# Substitutions in a nanobody designed against lysozyme

The target is lysozyme: MNIVDLIALFEGYRARAYHCSEGYPTIGYGKKLGPKGAPLDFYQLEVSERVAKFWLEEDIRELAPVANTLCPGLDGVRHGALISMVYQMGERGVKKFKKMLSALAAGDWQRAHDEALDSVWANQTPHRAQKTAIMLLTGEWPA

The starting nanobody, numbered sequentially along its chain, is: QVQLQESGGGLVQPGGSLRLSCAASGTISSINAMGWYRQAPGKERELVASITSKGRTYYAESVEGRFTISRDNVKNTLYLQMNSLKPEDTAMYYCRDFNSQSWGQGTQVTVSS

Co-folded model of the target and the binder:
């Protein structure tokens, strides 16, 4: 498993535009199309799964340096966990996890896991948060 | 160095229950996160359940609601209560200490009619 496959699993594929849980028009594997609340009628397009996955790969490539700036020197799995969080909530959102980021920098994987789960994010998306946090704890891709 | 020894495996019919134990010795600390893994023939080892020093638990989706991880810090023993067992739960079960990266030798669980 790699980070592209993991985010594709979390986001799910949709060929046509829909409103995500935050109200943004979205397509493919969670790609935002426009501002919150915009009518779906403005987005009359269809994307194949292969093209949507290519878009996801490109977006993740742009986010890898962002995740590295948040916590340099992580292994591939934990770096991937940060990429997934940045994809979901943006760099500013992840910067709010100060205790988690401090724990990651110190190699305190148990604390990083617990601090990630001590959050509004974990309450809003508990299954995604649990799988992401277990990556921080174990350094392994989720099954 | 932490030494881990699993026990409690065996042959059980579908719908049955087993309780696995993992005795820890050496420089073990009750503050370490620990977990249970399993490996079925021809498959990769997978995390089944984990518990942190603060008592936060994680379960794989395939076992959630059926398995319960716990530990006894006085006895330095990790447990896995397995209920409503299914044939797909057949595997060698291992415990792991995430701090030392130590593994046990494993205990076989076989679910068959």
């Amino acid at each position: 498993m790699n980070i592209v496959d993991l985010i594709a699993l979390f986001e799910g594929y949709r060929a046509r535009a829909y409103h995500c849980s935050e109200g943004y028009p979205t397509i493919g594997y969670g790609k935002k199309l426009g501002p919150k609340g915009a009518p779906l009628d403005f987005y009359q397009l269809e994307v194949s799964e292969r093209v949507a996955k290519f878009w996801l790969e490109e977006d993740i490539r742009e986010l890898a340096p962002v995740a590295n700036t948040l916590c340099p020197g992580l292994d591939g799995v934990r770096h991937g966990a940060l990429i997934s969080m940045v994809y979901q909530m943006g760099e500013r959102g992840v910067k709010k996890f100060k205790k988690m980021l401090s724990a990651l920098a110190a190699g305190d994987w148990q604390r990083a896991h617990d601090e990630a789960l001590d959050s509004v994010w974990a309450n809003q998306t508990p299954h995604r948060a649990q799988k992401t946090a277990i990556m921080l704890l174990t350094g392994e891709w989720p099954a | 160095q932490v030494q881990l020894q699993e026990s409690g495996g065996g042959l059980v019919q579908p719908g049955g229950s087993l309780r696995l134990s993992c005795a820890a010795s050496g420089t073990i600390s009750s503050i370490n996160a620990m977990g249970w893994y399993r490996q079925a023939p021809g498959k990769e080892r997978e995390l089944v359940a984990s518990i942190t020093s603060k008592g936060r638990t994680y379960y794989a989706e395939s076992v959630e609601g059926r398995f319960t991880i716990s530990r006894d810090n006085v006895k330095n023993t990790l447990y896995l209560q397995m209920n409503s067992l299914k044939p797909e739960d057949t595997a060698m079960y291992y415990c792991r200490d995430f701090n030392s990266q130590s593994w046990g030798q494993g205990t076989q669980v076989t679910v068959s009619s």

All structures and outcomes here are computed predictions, and none has been measured in a lab.

## Arg56Ile

Arg56Ile, in CDR2, is predicted to bind more tightly and is carried forward. Arginine lies against the target's His113, Asp114 and Leu117, forming a salt bridge with Asp114. Isoleucine keeps only the packing on His113 and Asp114, and the binder's Ile31 loses its backbone hydrogen bond to the target's Gln110. These losses do not explain the gain, though a compact hydrophobic side chain may suit this helical surface better than a long, flexible, charged one.

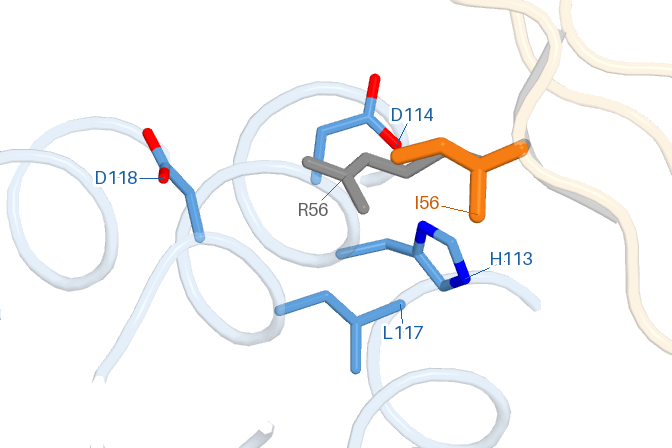
Arg56Ile beside His113, Asp114, Leu117 and Asp118, with the old side chain in gray, the new one in orange and target residues in blue. In every panel, a dashed line is a polar contact in that particular model; the text goes by what most predictions agree on, which may be fewer bonds.

## Ser53Thr and Ile56Lys

Together, Ser53Thr and Ile56Lys in CDR2 are predicted to be very harmful. Ser53 makes both backbone and side-chain hydrogen bonds to the target's Gln110, while Ile56 rests on His113 and Asp114. The mutant has no reliable binding pose, so either the added methyl group or the returning positive charge could be responsible.

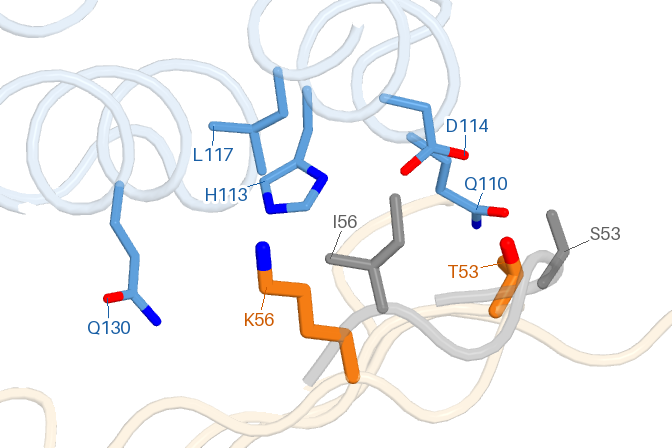
Ser53Thr and Ile56Lys near the target's Gln110, His113, Asp114, Leu117 and Gln130.

## Arg96Thr

With Arg96Thr in CDR3, the nanobody is predicted to bind much more weakly. Arg96 forms a salt bridge with Glu140 on a target loop, and the model cannot place the mutant with confidence. Threonine is short and uncharged, so the missing ion pair is the likely cause.

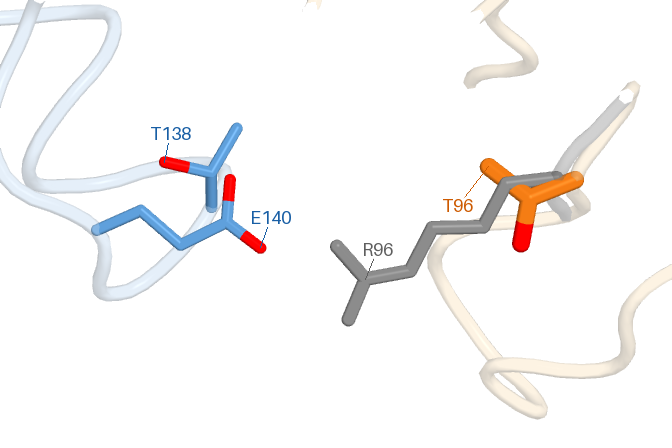
Arg96Thr laid onto the earlier design's pose, near the target's Thr138 and Glu140.

## Phe98Tyr

Phe98Tyr, also in CDR3, is predicted to be harmless but no improvement, so Phe98 stays. Both rings sit against the target's Leu137 and Thr138, and tyrosine's hydroxyl appears to add nothing useful.

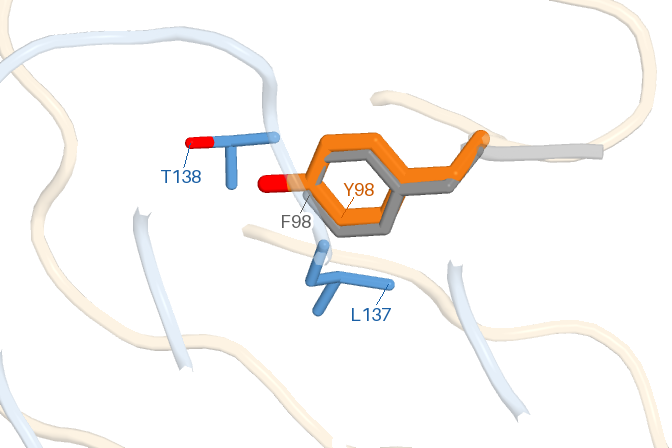
Phe98Tyr beside the target's Leu137 and Thr138.

## Ile28Asn

The CDR1 substitution Ile28Asn is predicted to be helpful and joins the best design so far. Neither side chain makes lasting contact with lysozyme, but the binder's Ile31 regains its backbone hydrogen bond to the target's Gln110. The polar asparagine may act indirectly, by changing how the loop sits.

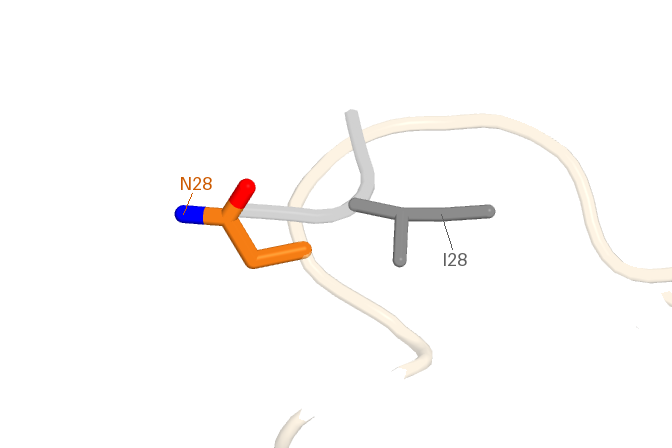
Ile28Asn, with no target residue close enough to draw.

## Ser50Arg and Arg96Tyr

The mutant with Ser50Arg and Arg96Tyr is predicted to bind far more weakly. Ser50, in CDR2, only grazes the target's Ile134 and Leu137, while Arg96 pairs with Glu140. No convincing complex emerges after the change. A large charged residue may fit poorly beside that hydrophobic patch, but removing Arg96 could be enough by itself.

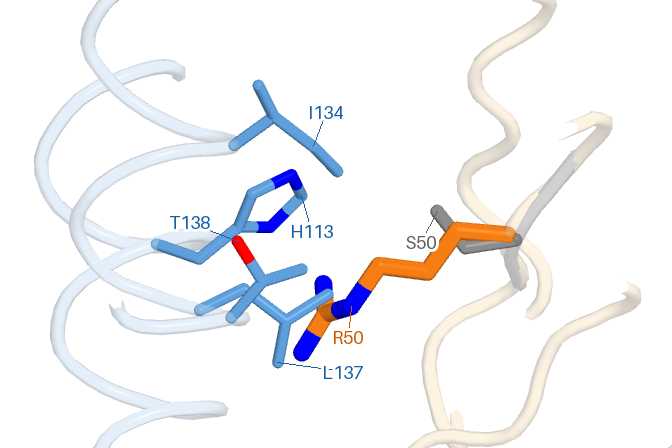
Ser50Arg laid onto the earlier design's pose, near the target's His113, Ile134, Leu137 and Thr138.

## Arg96Ala

Arg96Ala is predicted to be strongly harmful. Alanine cannot make arginine's salt bridge to the target's Glu140, and the binding pose becomes uncertain. Since such a small residue is unlikely to crowd anything, the result suggests that arginine's charge and reach are what matter.

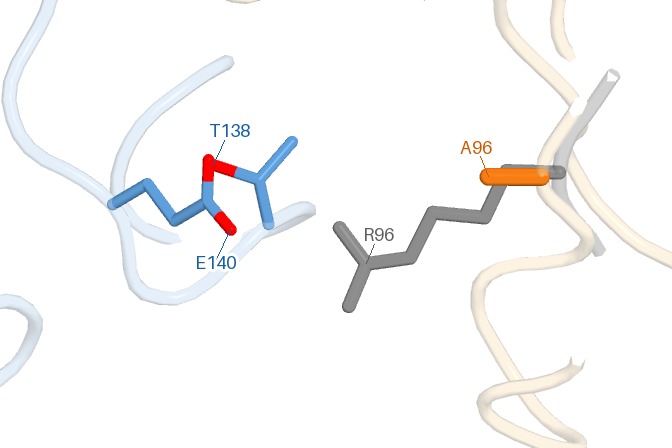
Arg96Ala near the target's Thr138 and Glu140.

## Ser53Ile

On its own, Ser53Ile is predicted to weaken binding greatly. Isoleucine keeps the backbone hydrogen bond to the target's Gln110 but replaces serine's side-chain hydrogen bond with packing. The binder's Ile31 also loses its bond to Gln110. This polar target residue seems to prefer a small hydrogen-bonding partner to a bulky hydrophobic one.

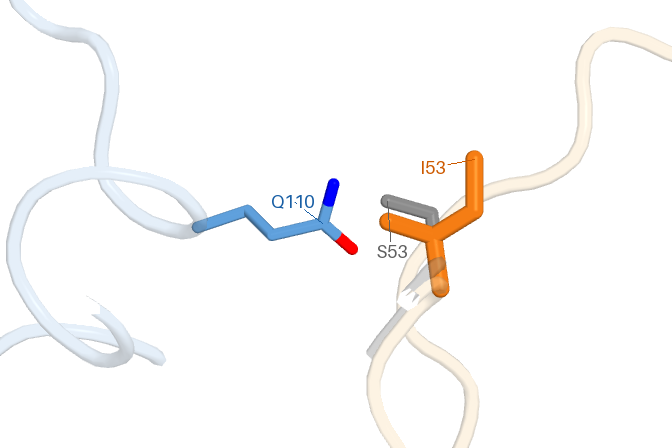
Ser53Ile beside the target's Gln110.

## Ile31Glu and Thr57Ile

Combining Ile31Glu in CDR1 with Thr57Ile in CDR2 is predicted to make little difference, and the pair is not kept. Position 31 bonds to the target's Gln110 through its backbone, which glutamate does just as isoleucine did. Position 57 has no persistent target contact with either side chain.

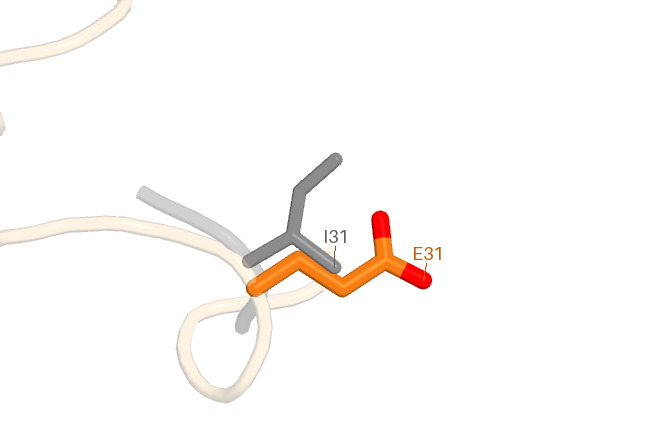
Ile31Glu, with no target residue near enough to be shown.

## Ala33Ile and Lys54Ser

Ala33Ile with Lys54Ser is predicted to bind much more weakly. Ala33, in CDR1, nestles against the target's Gln110 and Leu137 and makes a backbone hydrogen bond to Gln110. Lys54, in CDR2, lies against Asp114. The mutant has no dependable pose, which could reflect crowding at position 33, the loss of a positive charge beside an acid, or both.

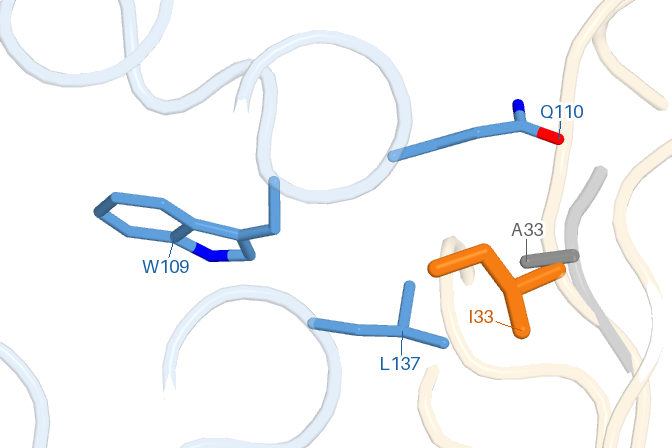
Ala33Ile laid onto the earlier design's pose, near the target's Trp109, Gln110 and Leu137.

## Ile56Arg

Restoring the original residue with Ile56Arg is predicted to be very harmful. Arginine keeps isoleucine's packing on the target's His113 and Asp114, and recovers both the Leu117 contact and the Asp114 salt bridge. Those additions do not account for the result, but it agrees with the first mutant: a salt bridge does not guarantee a better design.

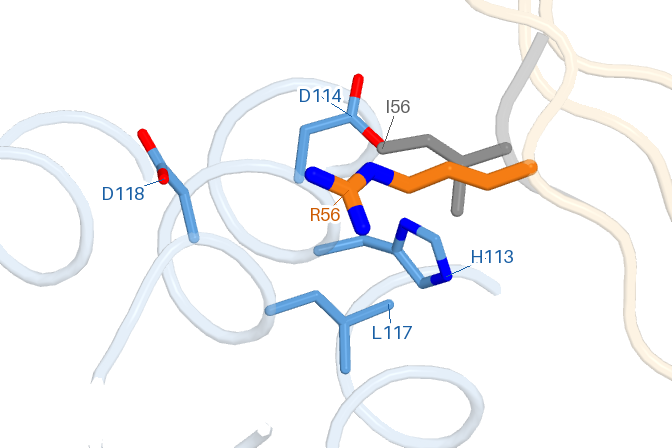
Ile56Arg beside the target's His113, Asp114, Leu117 and Asp118.

## Ala33Val and Ser50Ala

The pair Ala33Val and Ser50Ala is predicted to bind far more weakly. Originally, Ala33 fits against the target's Gln110 and Leu137, and Ser50 brushes Ile134 and Leu137. Afterward, the model finds no trustworthy arrangement. Even valine may be too large at position 33, though the loss of serine's hydroxyl cannot be ruled out.

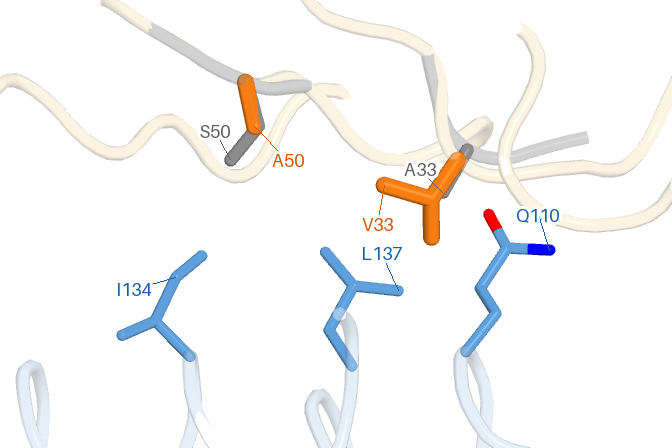
Ala33Val and Ser50Ala laid onto the earlier design's pose, near the target's Gln110, Ile134 and Leu137.

## Ile31Glu and Lys54Arg

With Ile31Glu and Lys54Arg, the nanobody is predicted to bind more tightly, and both are carried forward. Glu31 preserves the backbone hydrogen bond to the target's Gln110. Where lysine only rested on Asp114, arginine also forms salt bridges with Asp114 and Glu115, despite approaching the target's positively charged Arg111. Its broad guanidinium group plausibly suits the two adjacent acids, but neither substitution is tested alone, so the credit belongs to the pair.

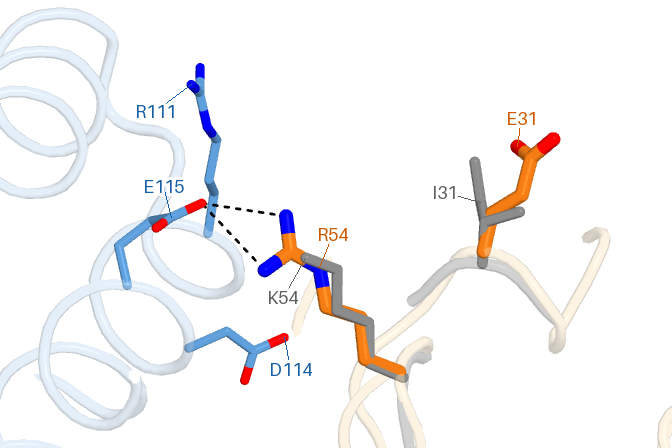
Lys54Arg and Ile31Glu, with the target's Arg111, Asp114 and Glu115.

## Phe98Tyr

Tried on the updated design, Phe98Tyr is predicted to leave binding about the same and is not adopted. Tyrosine again covers the target's Leu137 and Thr138 as phenylalanine does, suggesting that the shared ring does the work.

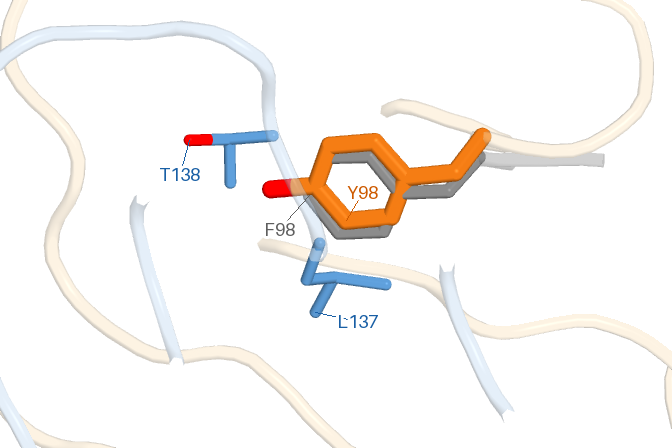
Phe98Tyr with the target's Leu137 and Thr138.

## Ala33Met and Ser53Asp

Ala33Met together with Ser53Asp is predicted to be highly harmful. Both original residues hydrogen-bond to the target's Gln110, Ala33 also touches Leu137, and the mutant cannot be positioned reliably. Methionine may be too bulky, or aspartate may bring negative charge too near the target's Asp114.

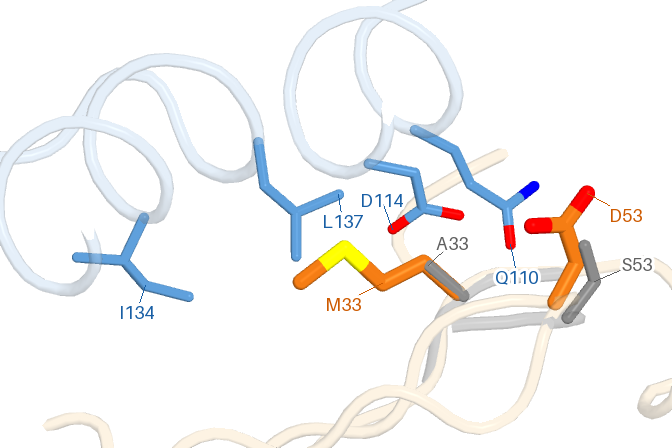
Ala33Met and Ser53Asp laid onto the earlier design's pose, near the target's Gln110, Asp114, Ile134 and Leu137.

## Thr52Gln

The CDR2 mutant Thr52Gln is predicted to bind much more weakly. In the best design so far, Thr52 tucks against the target's Gln110, His113 and Asp114 and hydrogen-bonds to Asp114. With glutamine, the pose is no longer well defined. It is also polar, but probably too long to reproduce that close fit.

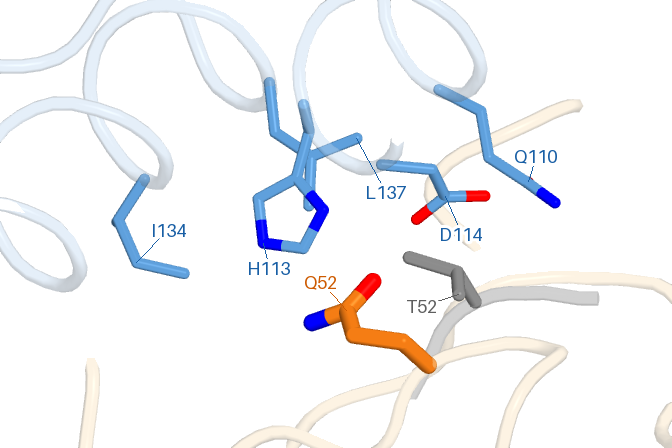
Thr52Gln near the target's Gln110, His113, Asp114, Ile134 and Leu137.

## Arg54Tyr and Arg96Gln

Making both Arg54Tyr and Arg96Gln is predicted to weaken binding sharply. Arg54 forms salt bridges with the target's Asp114 and Glu115, and Arg96 with Glu140. Neither neutral replacement can do so, and no credible pose remains. Replacing Arg96 alone is already very harmful in the predictions, so this says little about Tyr54.

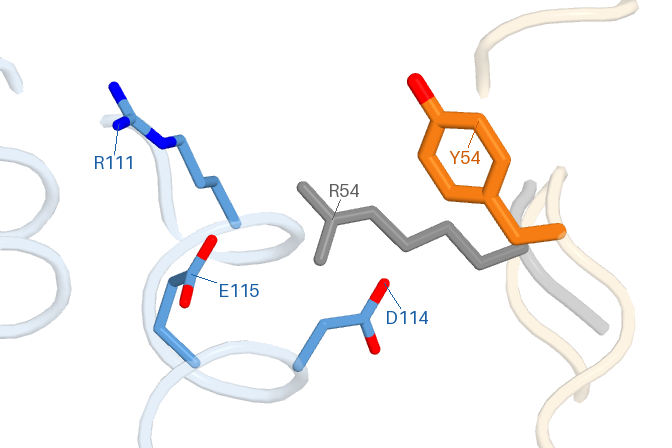
Arg54Tyr laid onto the earlier design's pose, near the target's Arg111, Asp114 and Glu115.

## Ser29Phe and Ser100Thr

Ser29Phe in CDR1 and Ser100Thr in CDR3 are together predicted to be helpful, and both are kept. Neither position touches lysozyme consistently before or after, so the contacts leave the gain unexplained.

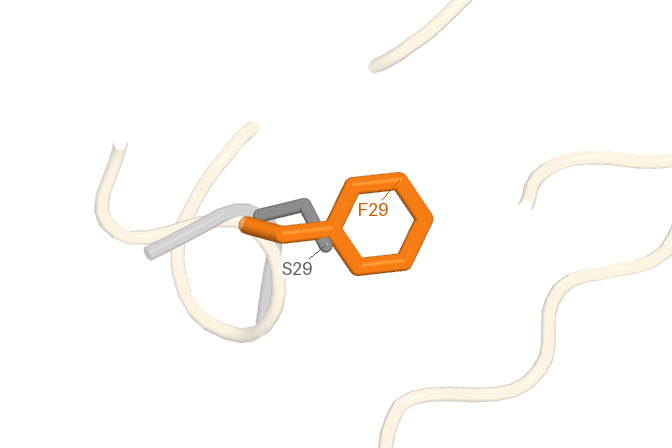
Ser29Phe, with no target residue close enough to draw.

## The best design overall

The best design carries Ile28Asn, Ser29Phe, Ile31Glu, Lys54Arg, Arg56Ile and Ser100Thr. It is predicted to bind much more tightly than the starting nanobody, with a confidently modelled interface.

Its sequence is: QVQLQESGGGLVQPGGSLRLSCAASGTNFSENAMGWYRQAPGKERELVASITSRGITYYAESVEGRFTISRDNVKNTLYLQMNSLKPEDTAMYYCRDFNTQSWGQGTQVTVSS

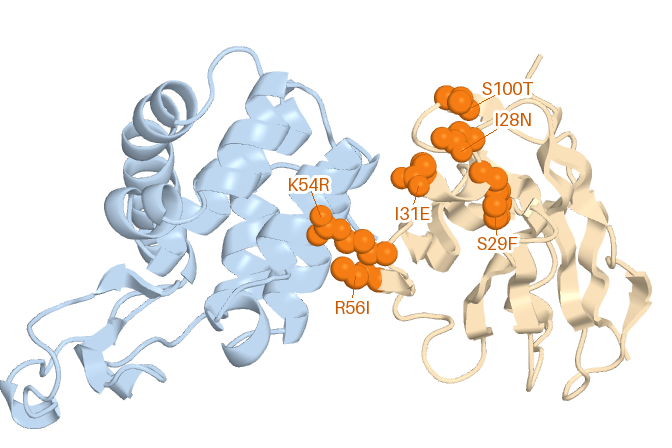
The whole final complex, with the target in pale blue, the binder in pale orange and side chains that differ from the start as orange spheres.

## What this lysozyme wants from a binder

The predictions favor positive charge in specific places. The binder's Arg96 pairs with the target's Glu140, and every mutant that replaces it fares far worse. Arg54 reaches the target's Asp114 and Glu115, although its benefit is seen only alongside Glu31. At position 56, isoleucine against the target's His113 and Asp114 is favored over arginine.

Around the target's Gln110, the predictions favor small residues: Ala33, Thr52 and Ser53, with the last two supplying side-chain hydrogen bonds. Position 31 bonds through its backbone and accepts isoleucine or glutamate.

The target's Leu137 and Thr138 suit an aromatic ring at binder position 98, either phenylalanine or tyrosine. The binder's Leu47 and Tyr58 cover the target's Ile134, its Tyr37 hydrogen-bonds to Glu140, and its Glu61 pairs with Lys131, though none of these four is varied. Away from the interface, Asn28 and the Phe29 and Thr100 pair are also favored.

The changes to avoid, according to the predictions, are removing Arg96, returning arginine to position 56, and enlarging positions 52 or 53. Larger residues at position 33 and changes to Ser50 also look risky, though they appear only in double mutants.